The binder covers an exposed strand and its flanking loops on the target, a leucine-rich repeat domain-containing protein from an unclassified Peribacillus. All structures here are modelled, so every binding effect is a prediction rather than a measurement.

Target sequence: MEISFPHAKLNSLPNINLSLNEITEINLFDNNFRGIPEEIYIMNNLKVLNISANELEKISANIKNLKELRMMDLGHNQIEIIPSDIEYLVNLEDYLYLHNNKLQTVPPKLKALKN

Starting 73-residue minibinder: MRRTIFVYTLRQPDGEVVAFIEILVDDGEGVRVEARFVVRDENIDEILRRIRERGPSRLTPEEVERIIEEVER

Here is the predicted structure of the unmutated complex.
């Protein structure tokens, strides 16, 4: 199931009448979140997370709990540090977007060329 | 083999922003960077729009490079 609230001026998730394990995709593009809602980190079947164009400042080490995640867009936020726990997202495919944040570096594995 | 389009921007000590587009590959032995492109920060959104139109997991490094060249021309 997809939960989609783009352009909604949200800073917290509204009441969801679904079990968190039924949610596979979340679109929170262009809202006012300052952090990824804690409920998201226990959505064990989440495959797609878009929370771009928000006010995110920090990413929790609990990001590693999203083991099924295939695609994540965190672009256009205020993030200064990406925790190395992101390296545990072994099912990432298609895209990982971290552009237009406040990063000075990314975890070493994600920038090491093989040649 | 799994490919991921990894995009990020880094703020340099002098305040300059540098944008990167990388192709990550996982061939069963771990994730590594197959290709890295430096792009202009102002072009990222248009480049990503074109990548999305073509399906990011299907693009080769040569196709990504062509898209970058077309936008930054």
């Amino acid at each position: 199931m997809e939960i989609s609230f783009p352009h909604a001026k949200l800073n917290s998730l509204p009441n969801i009448n679904l079990s968190l394990n039924e949610i596979t995709e979340i679109n929170l593009f262009d809202n006012n979140f300052r952090g990824i809602p804690e409920e998201i980190y226990i959505m064990n079947n989440l495959k797609v997370l878009n929370i771009s164009a928000n006010e995110l400042e920090k990413i929790s080490a609990n990001i590693k709990n999203l083991k099924e995640l295939r695609m994540m867009d965190l672009g256009h936020n205020q993030i200064e540090i990406i925790p190395s726990d992101i390296e545990y997202l072994v099912n990432l495919e298609d895209y990982l977007y971290l552009h237009n944040n406040k990063l000075q570096t990314v975890p070493p594995k994600l920038k090491a060329l093989k040649n | 083999m799994r490919r991921t389009i990894f995009v990020y921007t880094l703020r340099q000590p002098d305040g300059e922003v540098v944008a990167f587009i990388e192709i990550l590959v996982d061939d069963g032995e771990g994730v590594r960077v197959e290709a890295r492109f430096v792009v202009r920060d102002e072009n990222i959104d248009e480049i990503l729009r074109r990548i999305r139109e073509r399906g990011p997991s299907r693009l080769t490094p040569e196709e990504v490079e062509r898209i970058i060249e077309e936008v930054e021309r």

The binder's first strand pairs with the target's backbone from D94 onward. Below, residues numbered 73 or higher are the target's, and the rest are the binder's. Each candidate modifies the baseline, the best design so far, and its swaps carry forward only if it becomes the new baseline.

## Candidate 1

Q: R2 touches V90 and E93, Y8 rests on L98 and V106, and L48 meets Y97 and H99. Do R2G, Y8H and L48I diminish binding?

A: Yes, predicted binding is greatly diminished. H8 and I48 keep their partners, but G2 loses both, so the missing arginine may contribute.

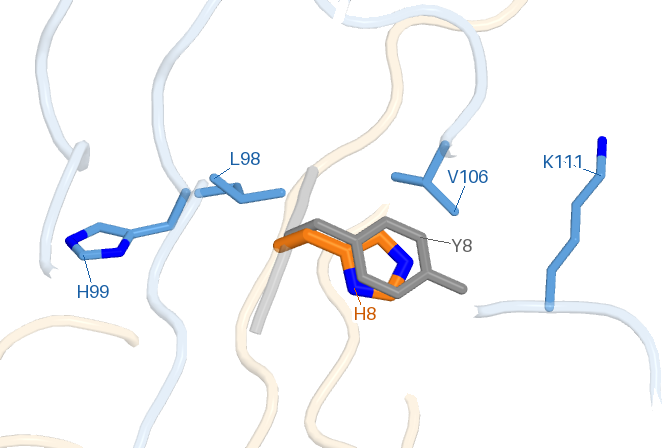
Y8H near L98 and V106, with the old side chain gray, the new orange and target residues blue. Only one of the repeated predictions is pictured each time, with dashes for its possible hydrogen bonds; only those that persist from model to model count as bonds in the text.

## Candidate 2

Q: R2 contacts V90 and E93, R3 pairs with D94's backbone, and L24 grazes L110. Does the R2A, R3I, L24H variant lose affinity?

A: Yes, computed affinity drops. H24 reaches A112, but A2 disengages and D94 loses hydrogen bonds to position 3 and S57, probably loosening this end.

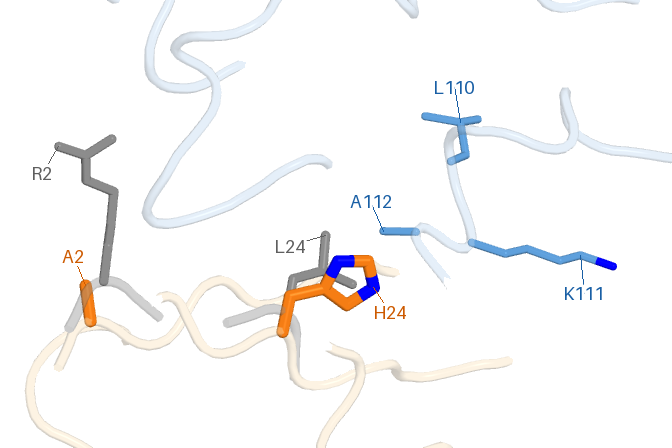
R2A and L24H with L110, K111 and A112, the old binder overlaid on the new pose.

## Candidate 3

Q: L10 lies against L103 through T105, R11 pairs with L103's backbone, and I44 touches H99. Is the L10I, R11E, I44V variant a weaker or stronger partner?

A: Weaker, the prediction suggests. All three keep their contacts, so the cost may be indirect: R3 loses its D94 bond and F6 leaves V106.

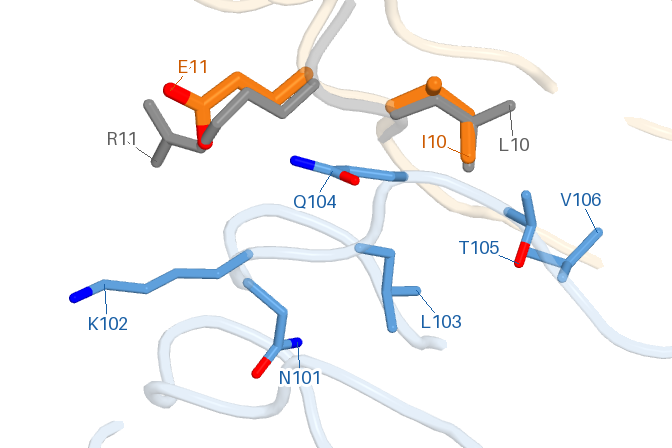
L10I and R11E near K102, L103, Q104 and T105.

## Candidate 4

Q: R2 meets V90 and E93, I5 pairs with D94 and L96, and E22 skims L110 and K111. Do R2P, I5S and E22H damage the interface?

A: Yes, binding is expected to suffer badly. S5 stays paired, but P2 disengages, and R3 and R11 lose backbone bonds. Proline and serine plausibly support the strand less well.

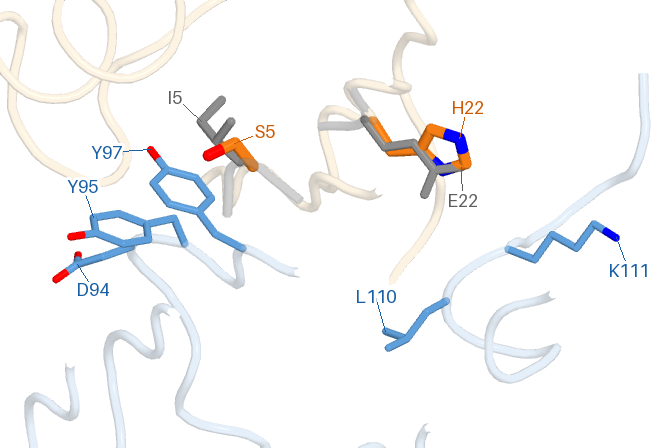
I5S and E22H with D94, Y97 and L110.

## Candidate 5

Q: T9 touches H99, both T9 and D41 hydrogen-bond to N100, and V31 has no lasting contact. Are T9S, V31P and D41N together enhancing, neutral or detrimental?

A: Enhancing, by prediction, and this becomes the baseline. S9 and N41 keep the N100 bonds, P31 brushes K109 and L110, and V25 gains K114. Proline may steady its loop, though no swap is isolated.

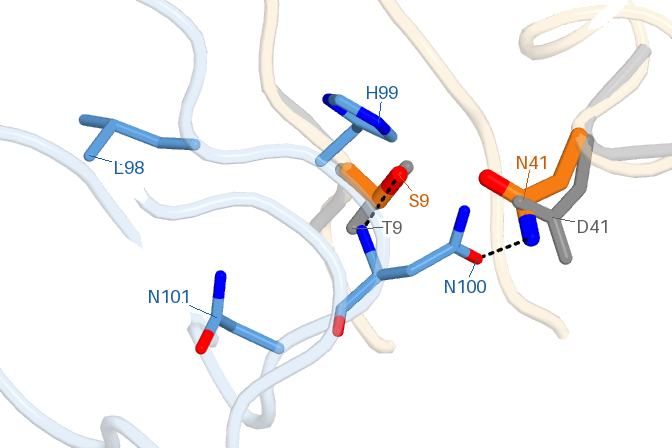
T9S and D41N near H99 and N100.

## Candidate 6

Q: R2 now touches N91 and E93, F6 nestles among L96, L98, V106 and L110, and R32 meets K114. Is the R2E, F6Q, R32K variant an upgrade?

A: No, it is a large predicted downgrade. Q6 keeps only L96, K32 disengages, and E2 sits near negatively charged E93. Lost hydrophobic packing and repulsion probably both count.

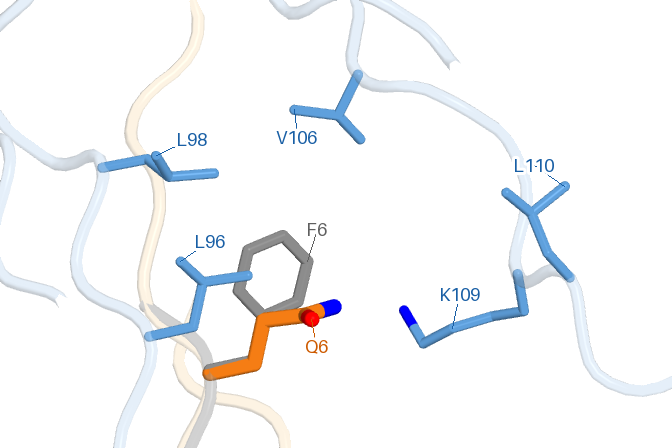
F6Q with L96, L98, V106 and L110.

## Candidate 7

Q: R3 skims E93 and D94, F6 covers the hydrophobic patch, S9 contacts H99 and N100, and L24 grazes L110. Do R3E, F6M, S9D and L24A diminish binding?

A: Yes, modelled binding falls sharply. D9 keeps serine's contacts, but M6 reaches only L110 and A24 nothing, suggesting that the patch is poorly covered.

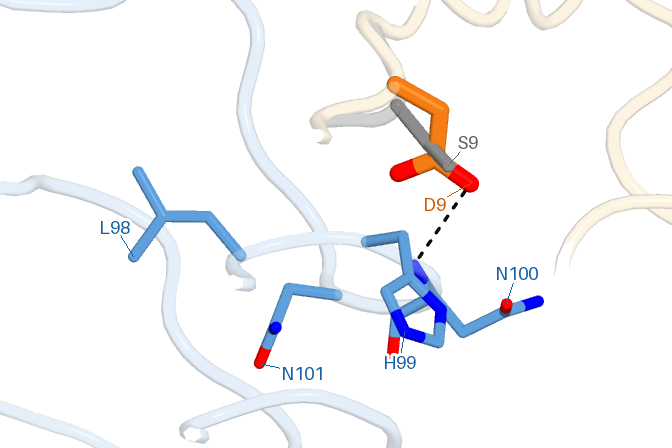
S9D beside H99 and N100.

## Candidate 8

Q: V7 rests against Y97 and H99, V25 against K114, and P56 and S57 against D94. Does the V7L, V25S, P56G, S57R variant lose affinity?

A: Yes, much of its predicted affinity is lost. R57 forms a salt bridge with D94, but S25 and G56 disengage and L7 leaves H99. Leucine may fit this strand position poorly.

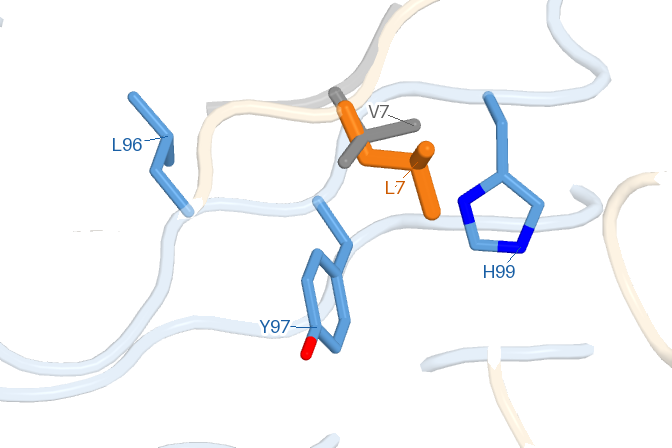
V7L with L96, Y97 and H99.

## Candidate 9

Q: R2 meets N91 and E93, P31 brushes K109 and L110, and R36 and D45 hydrogen-bond to K111 and H76 respectively. Do R2E, P31E, R36Q and D45S make a weaker or stronger partner?

A: Far weaker, as modelled. No reliable bound arrangement emerges, so repulsion from E93 and lost hydrogen bonds are only possibilities.

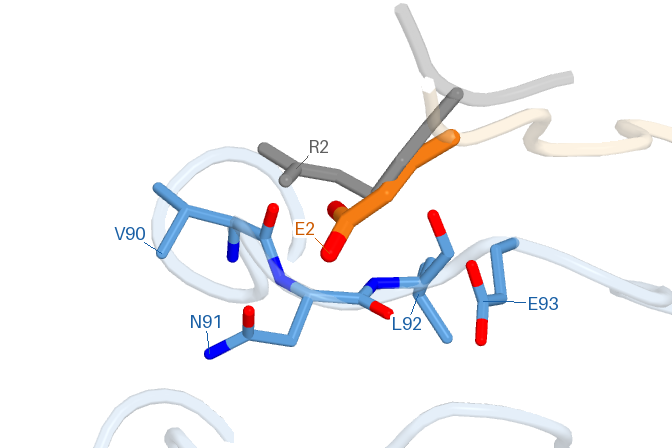
R2E near N91 and E93, the variant overlaid on the earlier design's pose.

## Candidate 10

Q: R3 skims E93 and D94, L10 covers L103 through T105, R11 pairs with L103, and R32 touches K114. Do R3N, L10Q, R11Y and R32H damage the interface?

A: Yes, computed binding suffers heavily. Q10 only grazes the loop, Y11 trades the backbone bond for contact with K102, and H32 disengages. This loop probably prefers a hydrophobic residue at 10.

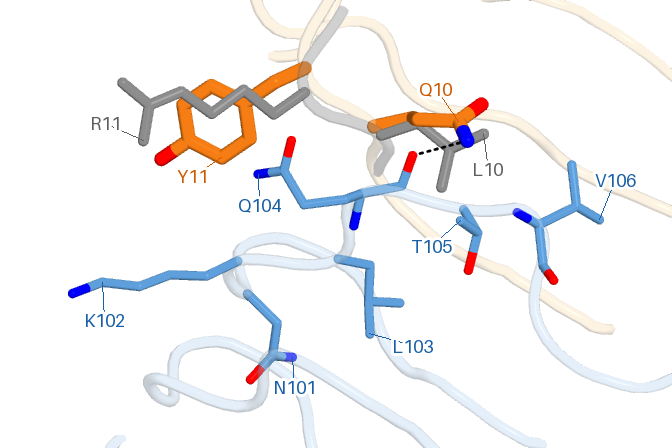
L10Q and R11Y along K102, L103, Q104 and T105.

## Candidate 11

Q: M1 brushes K114, V33 engages K111 through K114, R36 bonds to K111, and L48 meets Y97 and H99. How would you classify the effect of M1R, V33I, R36K and L48Q?

A: Strongly detrimental to predicted affinity. Q48 gains a hydrogen bond to H99, but R1, I33 and K36 hold nothing steadily. Releasing the binder's third strand likely outweighs that gain.

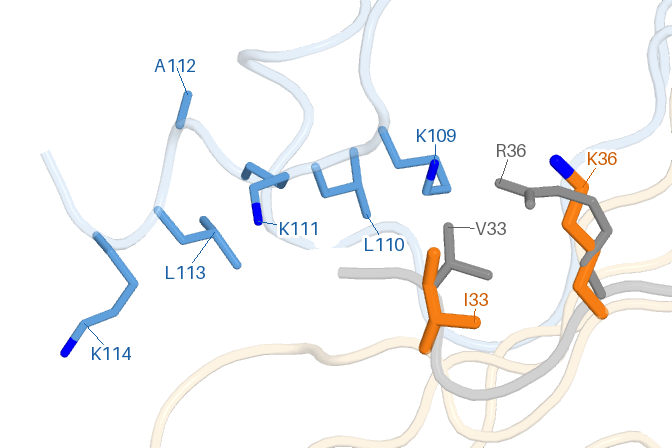
V33I and R36K with K111, A112, L113 and K114.

## Candidate 12

Q: Y8 touches L98 and V106, L10 covers L103 through T105, and L48 meets Y97 and H99. Is the Y8S, L10Y, L48M variant an upgrade?

A: No, it is a steep predicted downgrade. The binder cannot be placed with confidence, so contacts offer no explanation, though serine would presumably cover less hydrophobic surface.

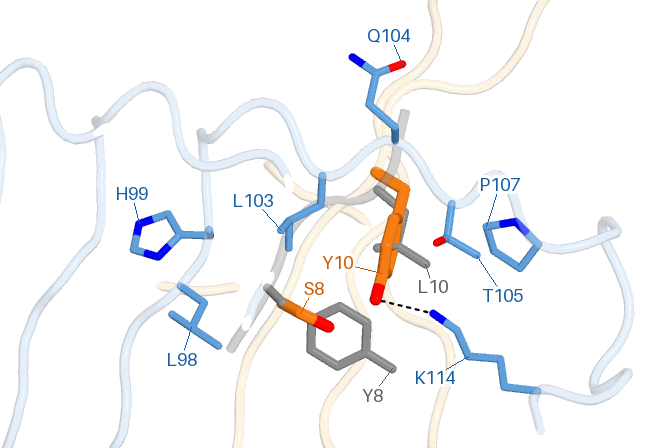
L10Y and Y8S with L98, L103 and T105.

## Candidate 13

Q: R2 meets N91 and E93, V7 rests on Y97 and H99, E34 has no steady partner, and P56 touches D94. Do R2K, V7T, E34V and P56G diminish binding?

A: No, predicted binding is enhanced, and this becomes the baseline. T7 keeps valine's contacts and adds hydrogen bonds to H99 and L98's backbone. K2 bonds to V90's backbone and retains E93, while V34 and G56 lack steady contacts. Threonine's hydroxyl on a valine-like shape plausibly helps, but its share is not isolated.

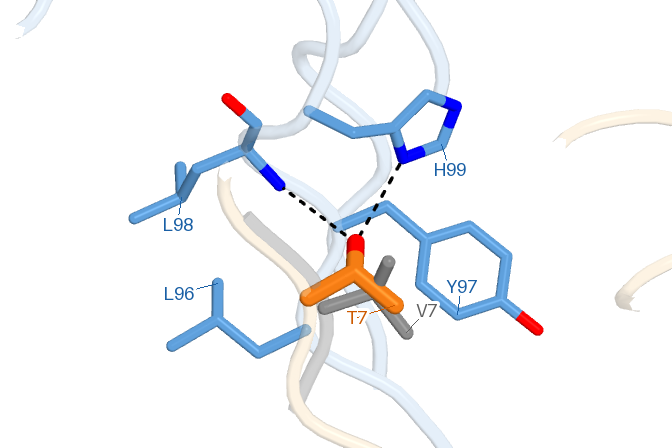
V7T beside Y97, L98 and H99.

## Candidate 14

Q: Y8 covers L98, V106 and P107, S9 contacts H99 and N100, R11 grazes L103, and E22 sits free. Does the Y8F, S9P, R11V, E22D variant lose affinity?

A: Yes, a large loss is predicted. F8 keeps only V106, while P9 shifts to L103 and loses the N100 bond. Lacking an amide hydrogen, proline may distort the strand.

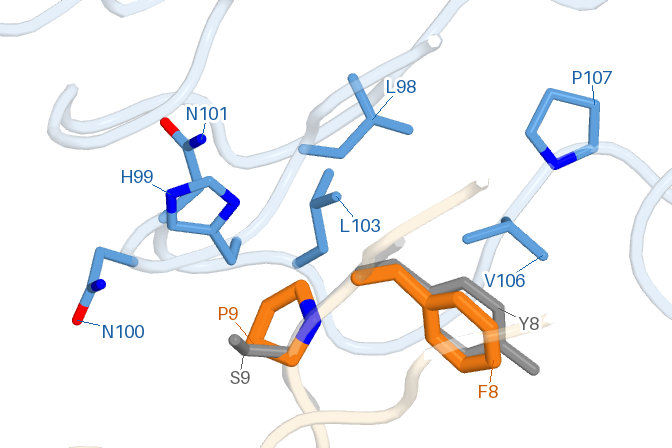
S9P and Y8F with N100, L103 and V106.

## Candidate 15

Q: K2 contacts V90 and E93, E22 sits free, L24 touches L110, and S57 holds D94. Do K2Y, E22D, L24Y and S57G make a weaker or stronger partner?

A: Much weaker, by prediction. Y24 adds a bond to L110's backbone and G57 still bonds to D94, but Y2 merely skims E93. Losing the positive side chain may matter.

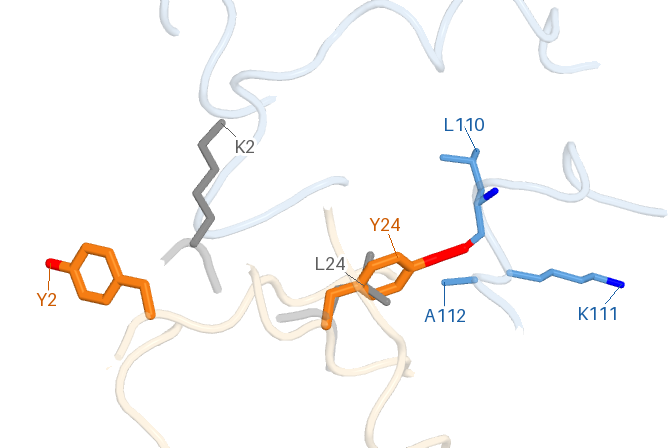
K2Y and L24Y with L110, K111 and A112, the old binder overlaid on the new pose.

## Candidate 16

Q: E22 has no steady partner, P31 now rests on L110 and K111, and I44 touches H99. Do E22P, P31A and I44P damage the interface?

A: Yes, severe damage is predicted. P22 brushes L110 and P44 keeps H99, but A31 lets go. Prolines within a strand and a helix may also strain the binder's fold.

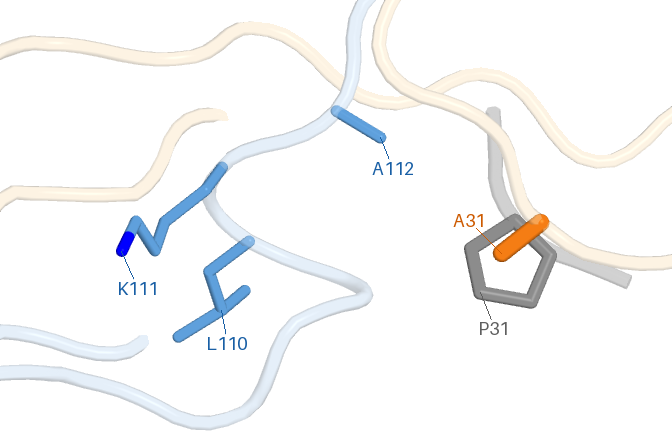
P31A beside L110 and K111.

## Candidate 17

Q: I5 pairs with D94 and L96 and, like L48, touches Y97; E29 grazes A112, and R52 sits free. Are I5L, E29D, L48N and R52S together enhancing, neutral or detrimental?

A: Highly detrimental, as computed. N48 keeps Y97, but L5 loses it, and T7 loses its two added hydrogen bonds. Isoleucine's branching near the backbone may help seat the strand.

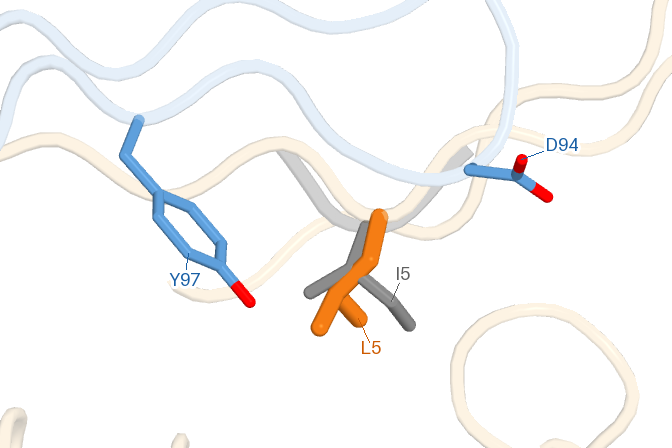
I5L with D94 and Y97.

## Candidate 18

Q: T7 engages L96 through H99, E22 sits free, and L24 touches L110. Is the T7N, E22Q, L24M variant an upgrade?

A: No, it is a major predicted downgrade. Q22 bonds to L110's backbone, but M24 only grazes L110 and N7 loses the H99 hydrogen bond. Polarity alone seems insufficient at position 7.

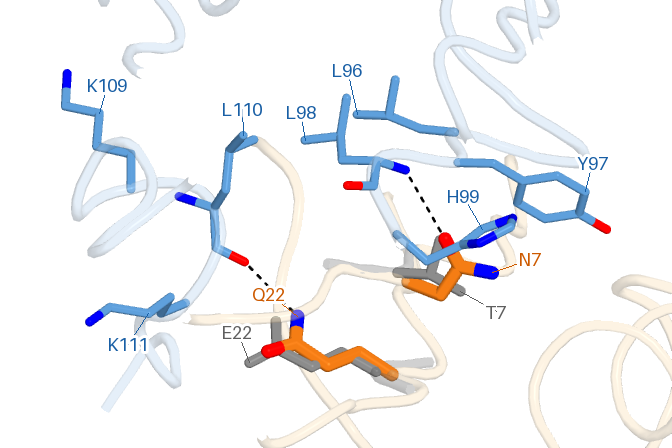
T7N and E22Q with L98, H99 and L110.

## Candidate 19

Q: T4 touches E93 and Y95, I5 meets Y97, F6 covers L96, L98 and P107, and I44 meets H99. Do T4I, I5L, F6I and I44T diminish binding?

A: Yes, modelled binding is diminished. I4 adds L92 and T44 keeps H99, but L5 leaves Y97 and I6 trades L98 and P107 for L110. Poorer central packing is a plausible cause.

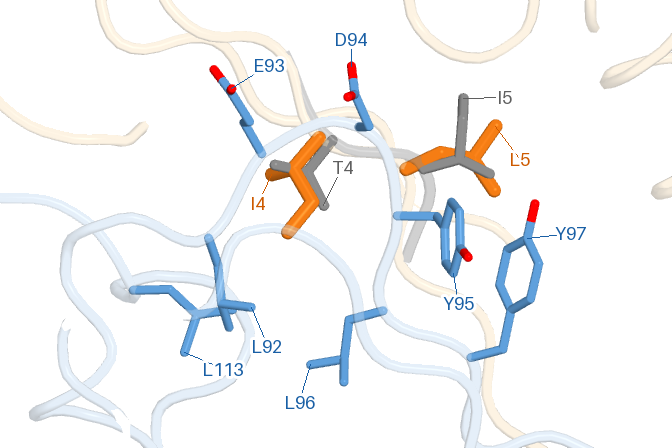
T4I and I5L with L92, Y95 and Y97.

## What this target wants

Candidate 13 is the best design overall, predicted to bind far better than the start. It carries R2K, V7T, T9S, V31P, E34V, D41N and P56G.

Final sequence: MKRTIFTYSLRQPDGEVVAFIEILVDDGEGPRVVARFVVRNENIDEILRRIRERGGSRLTPEEVERIIEEVER

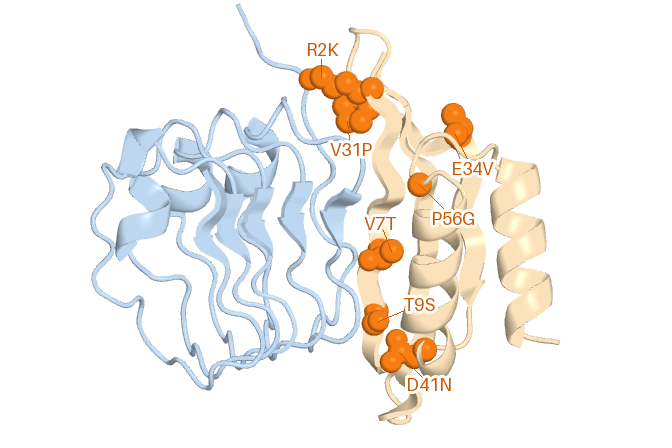
The final complex, with the target pale blue, the binder pale orange and side chains changed from the start as orange spheres.

The predictions favor a first strand that pairs with the target's backbone at D94, L96 and L98. Because swaps come in groups, individual preferences are inferences. Position 2 suits a long positive side chain near E93. Isoleucine at 5 meets Y97, aromatics at 6 and 8 cover the hydrophobic patch around L98, and leucine at 10 lies against L103 through T105. Small hydroxyl side chains, threonine at 7 and serine at 9, suit the polar stretch at H99 and N100.

Around that strand, the predictions favor L24 and a loop proline at 31 against L110, hydrophobic helix residues at 44 and 48 against H99 and Y97, and hydrogen bonds from D45 to H76 and from S57 to D94. They disfavor an acidic or tiny residue at 2, nonaromatic residues at 6, leucine at 5 or 7, and prolines inside strands or the helix.